Client: A lone cysteine lies in a strand of my target, the type III secretion chaperone SycN from Bradyrhizobium. How does my nanobody approach it?

Target: MAQLSVMALRVIEAFAGNAGIVAQPAPDFSYGFEFAERGTLSIMAAEDGQRIIVCLSRRPRRSGIAVLKDLLDIAGYDPFSGSMVHAGLAIDGALALAIDMDEPRFDLQSLDEALSRLDELHRSLQ

Starting nanobody: EVQLVESGGGLVQPGGSLRLSCAASGFTLSSYGMSWVRQAPGKGLEWIGTIFINGNIYYNPSLKSLVTISRDNSKNTLYLQMNSLRAEDTATYYCAAFQQIFNFVDLSGGAYWGQGTTVTVSS

The two are predicted to dock like this:
Amino acid sequence: MAQLSVMALRVIEAFAGNAGIVAQPAPDFSYGFEFAERGTLSIMAAEDGQRIIVCLSRRPRRSGIAVLKDLLDIAGYDPFSGSMVHAGLAIDGALALAIDMDEPRFDLQSLDEALSRLDELHRSLQ
Amino acid sequence: EVQLVESGGGLVQPGGSLRLSCAASGFTLSSYGMSWVRQAPGKGLEWIGTIFINGNIYYNPSLKSLVTISRDNSKNTLYLQMNSLRAEDTATYYCAAFQQIFNFVDLSGGAYWGQGTTVTVSS
């Protein structure tokens, strides 16, 4: 994975500051945040070094294939965020939804909007 | 040519055990998130579990005590061990390979699927 730029790190640090926590990098250069209700937010640079991946993972309330089918129905172009939404399983077994965006568009407002949209999409899986 | 081929299915008595195999060719299995999925007659697909590139395994909670997923990288093969089989375990069992992005397996991306192997649990 490519490393996050200085500009992206400033955005992440501002986000962490608003939440009252210190941003901590993972060994793979991603940044993670745990929320009590919304789940785990992960932010990382895409391999091309030009995009930022914002991933929200949350434990499913439902089990079985029905929730996985609903998850996959969410995937694709999302006109509300203007981004492609990826759907999958996180390494801890949680459901994952991710938005990628061009790095020049990555700022505090776009991160907040991505988190809110991903949270909304996760709620639709209830 | 990329292929996943399941094998090891067949007729088994209740209480029996069975190990299914999924042999991959044309790609390196340990570079993908690998899943087992089954479909009982007249029902939808049921996810069994996923093994991640780093070897962590997550199971469908309702099946966790019944199955064990493993892989043998030297044979490029994924396994599903099933024990104490019951009639309700009768299904076609599929393996699938999904790209893994950082810490999640991207189920919405392209996937390689096997043709399935049928397990029938009957007296």
């Amino acid at each position: 994975m490519a490393q996050l730029s200085v500009m992206a790190l400033r955005v992440i640090e501002a986000f962490a500051g608003n939440a009252g926590i210190v941003a901590q990098p993972a060994p793979d250069f991603s940044y993670g945040f745990e929320f009590a209700e919304r789940g785990t937010l992960s932010i990382m640079a895409a391999e091309d070094g030009q995009r930022i991946i914002v991933c929200l993972s949350r434990r499913p309330r439902r089990s079985g294939i029905a929730v996985l089918k609903d998850l996959l129905d969410i995937a694709g172009y999302d006109p509300f965020s203007g981004s492609m939404v990826h759907a999958g399983l996180a390494i801890d077994g949680a459901l994952a939804l991710a938005i990628d965006m061009d790095e020049p568009r990555f700022d505090l407002q776009s991160l907040d909007e991505a988190l809110s949209r991903l949270d909304e999409l996760h709620r639709s899986l209830q | 040519e990329v292929q996943l081929v399941e094998s090891g299915g067949g007729l088994v008595q209740p209480g029996g055990s069975l190990r299914l195999s999924c042999a991959a060719s044309g790609f390196t299995l340990s570079s993908y998130g690998m899943s087992w999925v089954r479909q009982a007659p007249g029902k939808g697909l049921e996810w069994i579990g996923t093994i991640f590139i780093n070897g962590n395994i997550y199971y469908n909670p309702s099946l966790k005590s019944l199955v064990t997923i493993s892989r043998d990288n030297s044979k490029n093969t994924l396994y599903l061990q099933m024990n104490s089989l019951r009639a309700e375990d009768t299904a076609t069992y599929y393996c699938a390979a999904f790209q893994q992005i950082f810490n999640f397996v991207d189920l919405s991306g392209g996937a390689y699927w096997g043709q399935g192997t049928t397990v029938t649990v009957s007296s």

Consultant: The binder's Phe104 covers that cysteine, Cys55, while the surrounding CDR3 loop pairs backbone to backbone with target Ala87, Leu89 and Ile91. All structures and binding changes here are predictions, not measurements. Numbering is sequential along each chain. Edited residues are always the binder's, and the partners they touch are the target's.

Client: Tyr58 in CDR2 rests on Ile91, Asp92 and Gly93. In CDR3, Phe102 touches Met1, Asp28 and Met44, and Val105 pairs with the Leu89 backbone. Would Tyr58→Leu, Phe102→Leu and Val105→Phe together hurt the binder's grip?

Consultant: Yes, they are predicted to weaken it. The variant has no reliable modelled placement, and no single edit can be blamed from this alone.

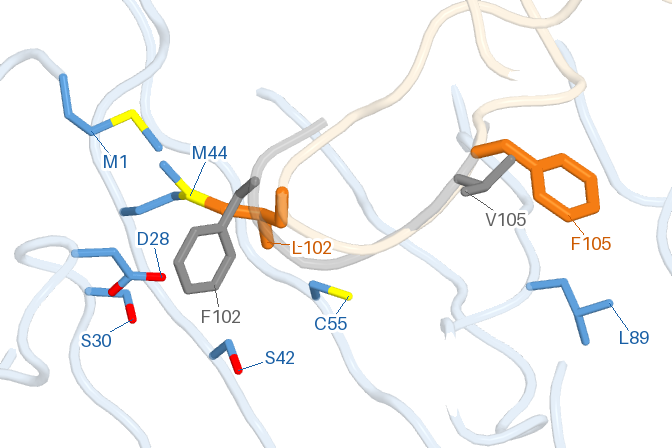
Phe102→Leu and Val105→Phe near target Asp28, Met44 and Leu89, with old side chains gray, new ones orange and target residues blue. Only one of the repeated predictions is pictured each time, with dashes for its possible hydrogen bonds; the text counts only contacts that most of the models share.

Client: In CDR3, Asn103 and Val105 make backbone hydrogen bonds to Ile91 and Leu89, and Asp106 bonds to His86. Do Asn103→Gly, Val105→Thr and Asp106→Glu weaken or strengthen binding?

Consultant: They weaken predicted binding. The new contacts are uncertain, though glycine may loosen a stretch that pairs like a strand.

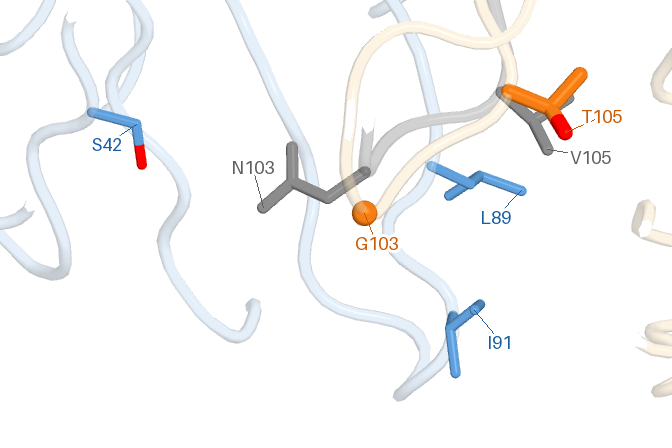
Asn103→Gly and Val105→Thr near target Leu89 and Ile91.

Client: Also in CDR3, Ile101 grazes Ile53, Phe104 sits among Cys55, Gly88, Ala90, Ala96 and Ala98, and Ser108 hydrogen-bonds to Ala87. Do Ile101→Leu, Phe104→Arg and Ser108→Arg reduce affinity?

Consultant: Yes, computed affinity decreases. No dependable structure emerges, but a charged arginine probably suits that nonpolar pocket poorly.

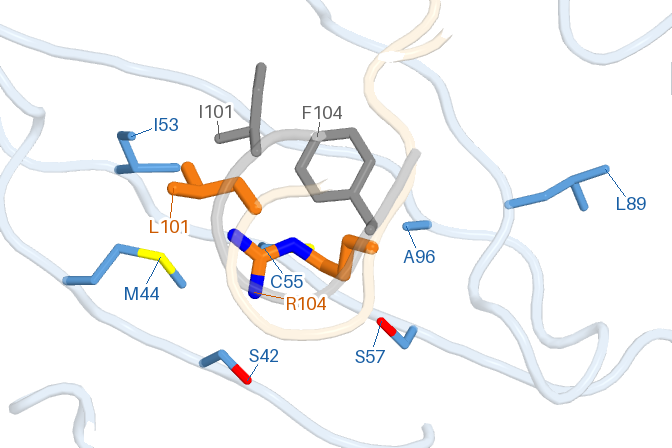
Phe104→Arg and Ile101→Leu near target Ile53, Cys55 and Ala96.

Client: Is Phe102→Tyr favourable, given that ring's contacts with Met1, Asp28 and Met44?

Consultant: It is predicted to be neutral, so the start remains the running best. Tyrosine keeps Met1 and Met44, loses Asp28 and hydrogen-bonds to the Ala45 backbone, perhaps an even trade.

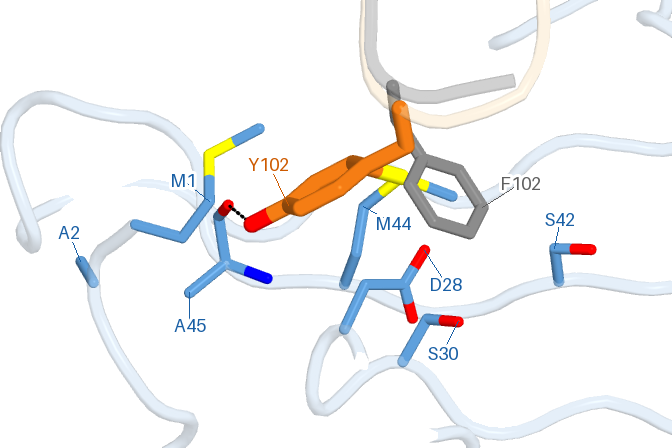
Phe102→Tyr near target Met1, Met44 and Ala45.

Client: Asn56 in CDR2 brushes Ile91, Tyr58 covers Ile91 through Gly93, and Leu107 in CDR3 pairs with Ala87 while lying against Gly88 and Leu89. After Asn56→Ser, Tyr58→Leu and Leu107→Asp, does binding go down?

Consultant: Yes, predicted binding drops sharply. The geometry is unresolved, but placing a carboxylate on leucine's nonpolar patch could be costly.

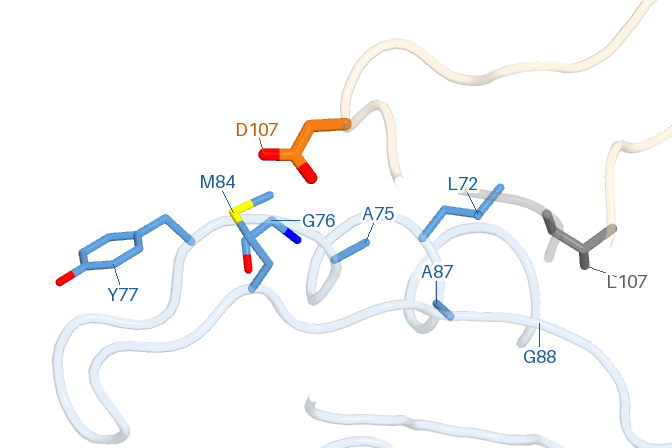
Leu107→Asp, laid onto the earlier design's pose, near target Leu72, Ala87 and Gly88.

Client: Asp106 bonds to His86, and Leu107 and Ser108 both bond to Ala87. What is expected of Asp106→Ser, Leu107→Arg and Ser108→Thr against the running best?

Consultant: Binding is expected to be greatly impaired, with no convincing placement. Position 107 again receives a charge, although its altered neighbours may share the blame.

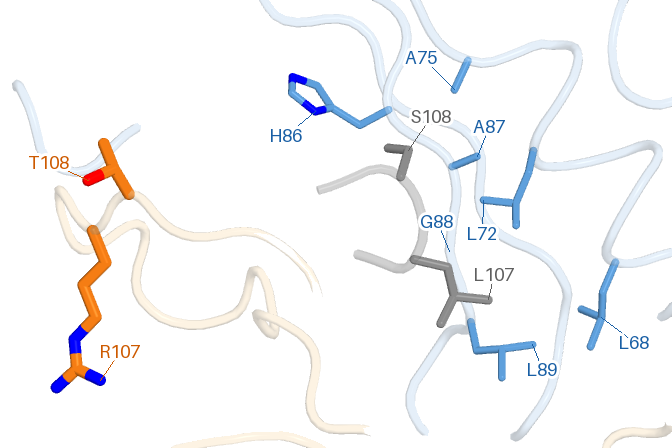
Leu107→Arg and Ser108→Thr, laid onto the earlier design's pose, near target Leu72, His86 and Ala87.

Client: Would Val105→Phe alone, at the backbone pairing with Leu89, hurt the grip?

Consultant: Yes, the prediction is weaker binding. Its contacts are unclear; I infer that compact, beta-branched valine supports the extended backbone better than a bulky ring does.

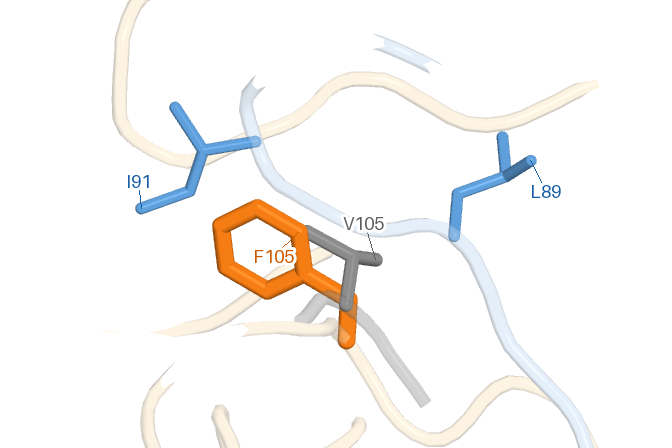
Val105→Phe near target Leu89 and Ile91.

Client: Does Tyr58→Val, replacing the ring on Ile91, Asp92 and Gly93, weaken or strengthen binding?

Consultant: It strengthens modelled binding, and this variant becomes the running best. Valine settles against Leu89 and Gly93, while binder Ile101 and Asp106 gain packing against Ile53 and His86 respectively. A shorter nonpolar side chain may let the binder seat more closely.

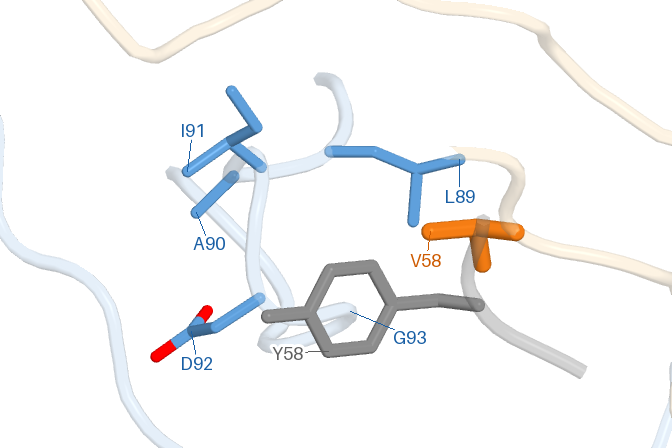
Tyr58→Val near target Leu89, Ile91 and Gly93.

Client: Asn56 now hydrogen-bonds to the Ile91 backbone, Asp106 holds His86, and Leu107 lies along Ala87 through Leu89. Do Asn56→His, Asp106→Glu and Leu107→Arg reduce affinity?

Consultant: Yes, predicted affinity falls steeply, leaving no trustworthy structure. That again suggests charge is unwelcome at 107, without isolating it.

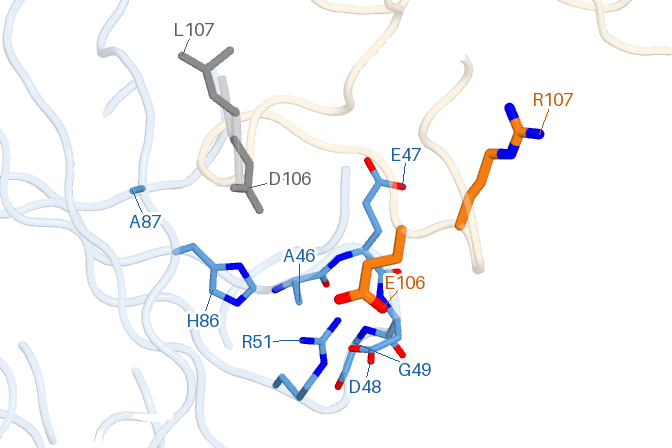
Leu107→Arg and Asp106→Glu, laid onto the earlier design's pose, near target Glu47, His86 and Ala87.

Client: Gln99 in CDR3 just reaches Glu47. Phe102 now touches Asp28, Ser30, Ser42 and Met44, and Phe104 occupies the Cys55 pocket. Are Gln99→Arg, Phe102→Gly and Phe104→Trp favourable?

Consultant: Yes, they are predicted to be highly favourable, and all three join the running best. Arg99 forms a salt bridge with Glu47, Gly102 only skims Asp28 and Met44, and Trp104 contacts Cys55, His86, Ala90, Ala96 and Ala98. Binder Val105 also gains packing against Leu89. The larger ring may better fill a pocket lined with small side chains, with glycine letting the loop adjust, but this variant cannot apportion credit.

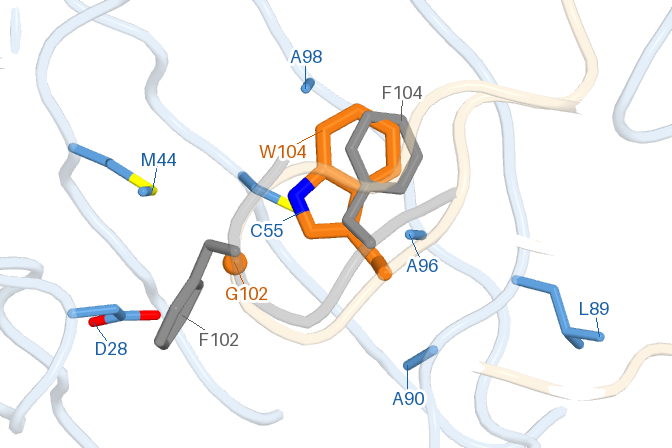
Phe104→Trp and Phe102→Gly near target Met44, Cys55, Ala96 and Ala98.

Client: Val58 leans on Leu89 and Gly93. After Val58→Ser, does binding go down?

Consultant: Yes, computed binding goes far down. Serine hardly reaches either partner, and binder Asn56 loses its hydrogen bond to Ile91. Being smaller than tyrosine is apparently not enough; the position seems to need some nonpolar bulk.

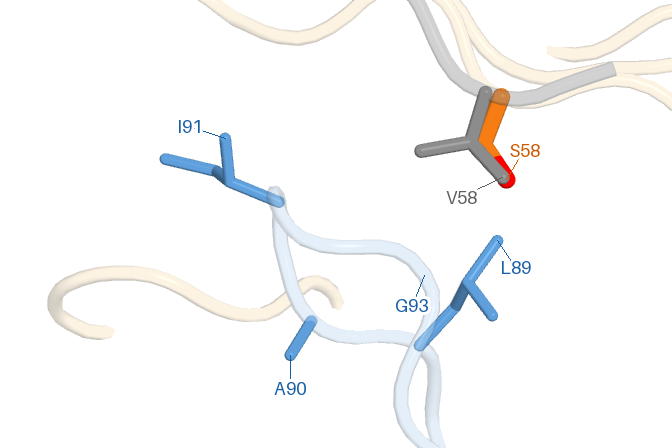
Val58→Ser near target Leu89 and Gly93.

Client: Ser108 bonds to the Ala87 backbone through both its own backbone and its hydroxyl. What is the expected outcome of Ser108→Asn?

Consultant: Binding is expected to be impaired. Asparagine touches Ala75 and His86 and bonds to the Val85 and Ala87 backbones, and binder Leu107 gains Leu72. However, the backbone pairing at 108 and binder Arg99's salt bridge disappear. The added contacts probably cannot replace that pairing.

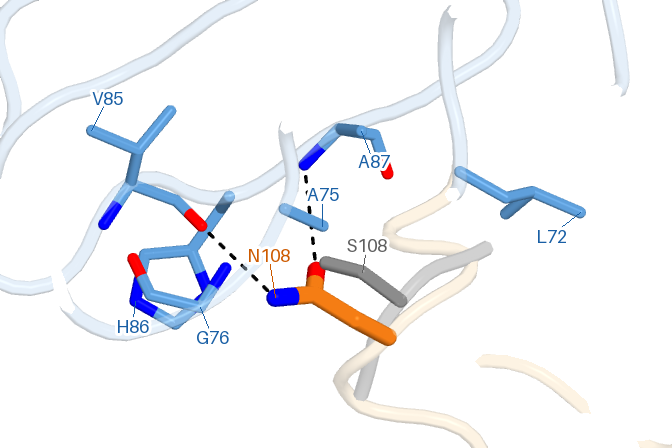
Ser108→Asn near target Ala75, Val85 and Ala87.

Client: Ile101 lightly touches Met44 and Ile53, Trp104 fills the Cys55 pocket, and Leu107 meets Ala87 and Gly88. Would Ile101→Thr, Trp104→Met and Leu107→Thr hurt the grip?

Consultant: Yes, they are predicted to weaken it severely. The arrangement is uncertain, but all three shed nonpolar surface, a plausible cause.

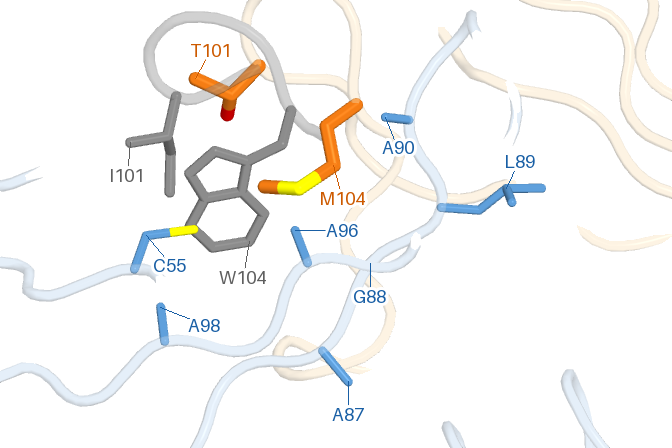
Trp104→Met and Ile101→Thr with target Cys55, Ala90 and Ala96.

Client: Does Ser108→Asp, at that double link to Ala87, weaken or strengthen binding?

Consultant: It weakens predicted binding. Aspartate touches Ala75 and keeps one hydrogen bond to Ala87, but the backbone pairing goes, as does binder Asp106's bond to His86. Like asparagine, it may push the loop out of alignment.

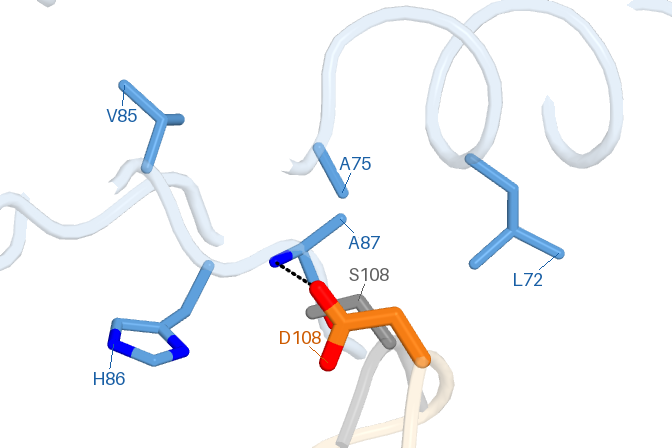
Ser108→Asp near target Ala75, His86 and Ala87.

Client: Arg99 makes the salt bridge with Glu47. Does Arg99→Gln reduce affinity?

Consultant: No, computed affinity seems steady, and the running best keeps arginine. Glutamine finds no lasting partner, and binder Val105 loses its packing against Leu89. The bridge looks dispensable, which points to Gly102, Trp104 or both for the earlier gain.

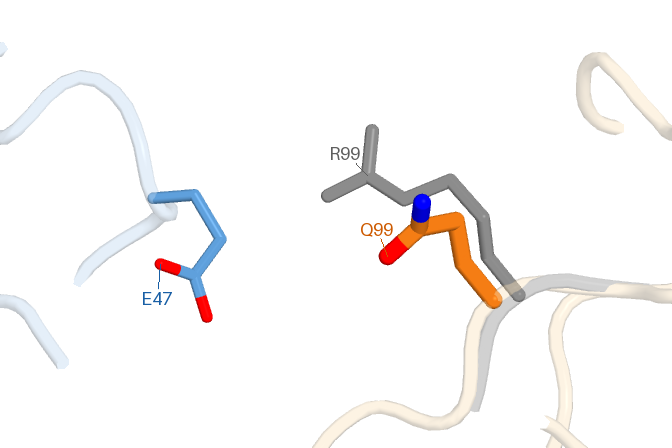
Arg99→Gln near target Glu47.

Client: Is Ser108→Phe favourable, in place of the serine bonded to Ala87?

Consultant: No, it is predicted to be strongly unfavourable. The ring lies against Ala75, Gly76 and Met84, but both of serine's hydrogen bonds vanish, along with binder Arg99's salt bridge. Its bulk probably pries this end of the loop off the strand.

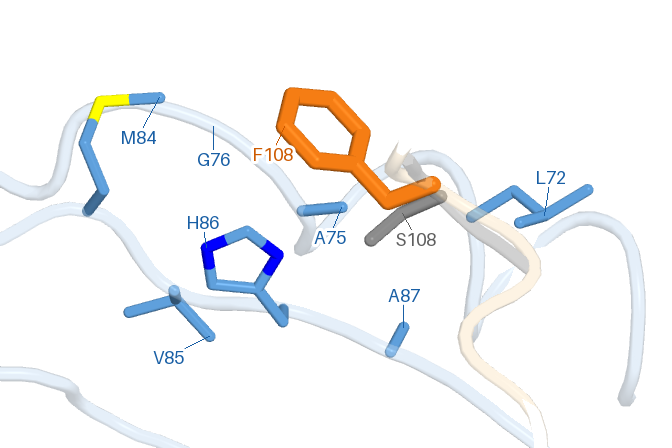
Ser108→Phe near target Ala75, Gly76, Met84 and Ala87.

Client: Asn56 touches Ile91 and bonds to its backbone. After Asn56→Ser, does binding go down?

Consultant: No, modelled binding stays level, and the edit is not kept. Serine still touches Ile91 without the hydrogen bond, suggesting that bond adds little.

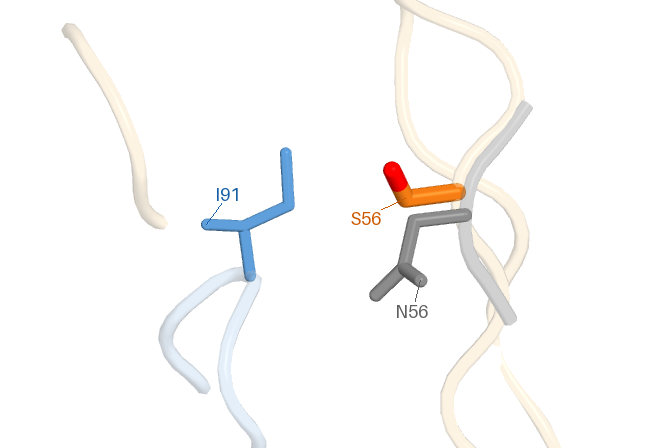
Asn56→Ser near target Ile91.

Client: Which design is best overall?

Consultant: The one carrying Tyr58→Val, Gln99→Arg, Phe102→Gly and Phe104→Trp. Its interface is confidently modelled, and it is predicted to bind far better than the start.

Final nanobody: EVQLVESGGGLVQPGGSLRLSCAASGFTLSSYGMSWVRQAPGKGLEWIGTIFINGNIVYNPSLKSLVTISRDNSKNTLYLQMNSLRAEDTATYYCAAFRQIGNWVDLSGGAYWGQGTTVTVSS

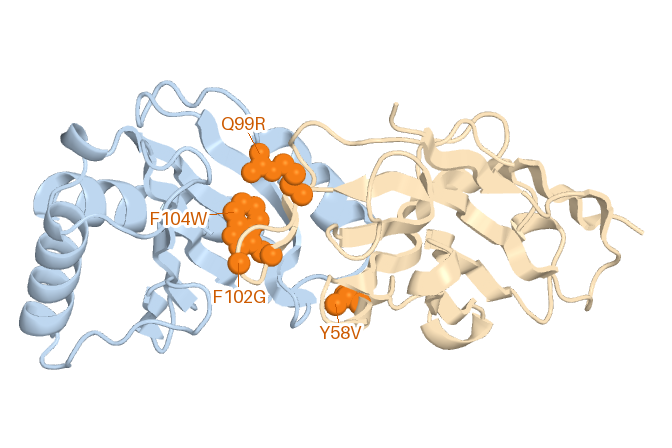
The final complex, with the target pale blue, the binder pale orange and side chains that differ from the start as orange spheres.

Client: What does this target want from a binder?

Consultant: The predictions favour a CDR3 that runs along target Ala87 to Ile91, held by backbone hydrogen bonds from binder positions 103, 105, 107 and 108. On that loop they favour a large aromatic at 104 facing target Cys55, best seen as tryptophan alongside Gly102, then compact valine at 105, nonpolar leucine at 107 and small, hydrogen-bonding serine at 108. In CDR2, they favour valine at 58 against target Leu89. Binder Trp47 and Phe52 also cover that leucine, though no variant probes them.

They disfavour serine at 58, phenylalanine at 105 and larger residues at 108. Charge at 104 or 107 also looks risky, on evidence from combined edits only. The salt bridge at 99 and the hydrogen bond at 56 appear optional, so backbone pairing and well-fitted nonpolar packing seem to matter most.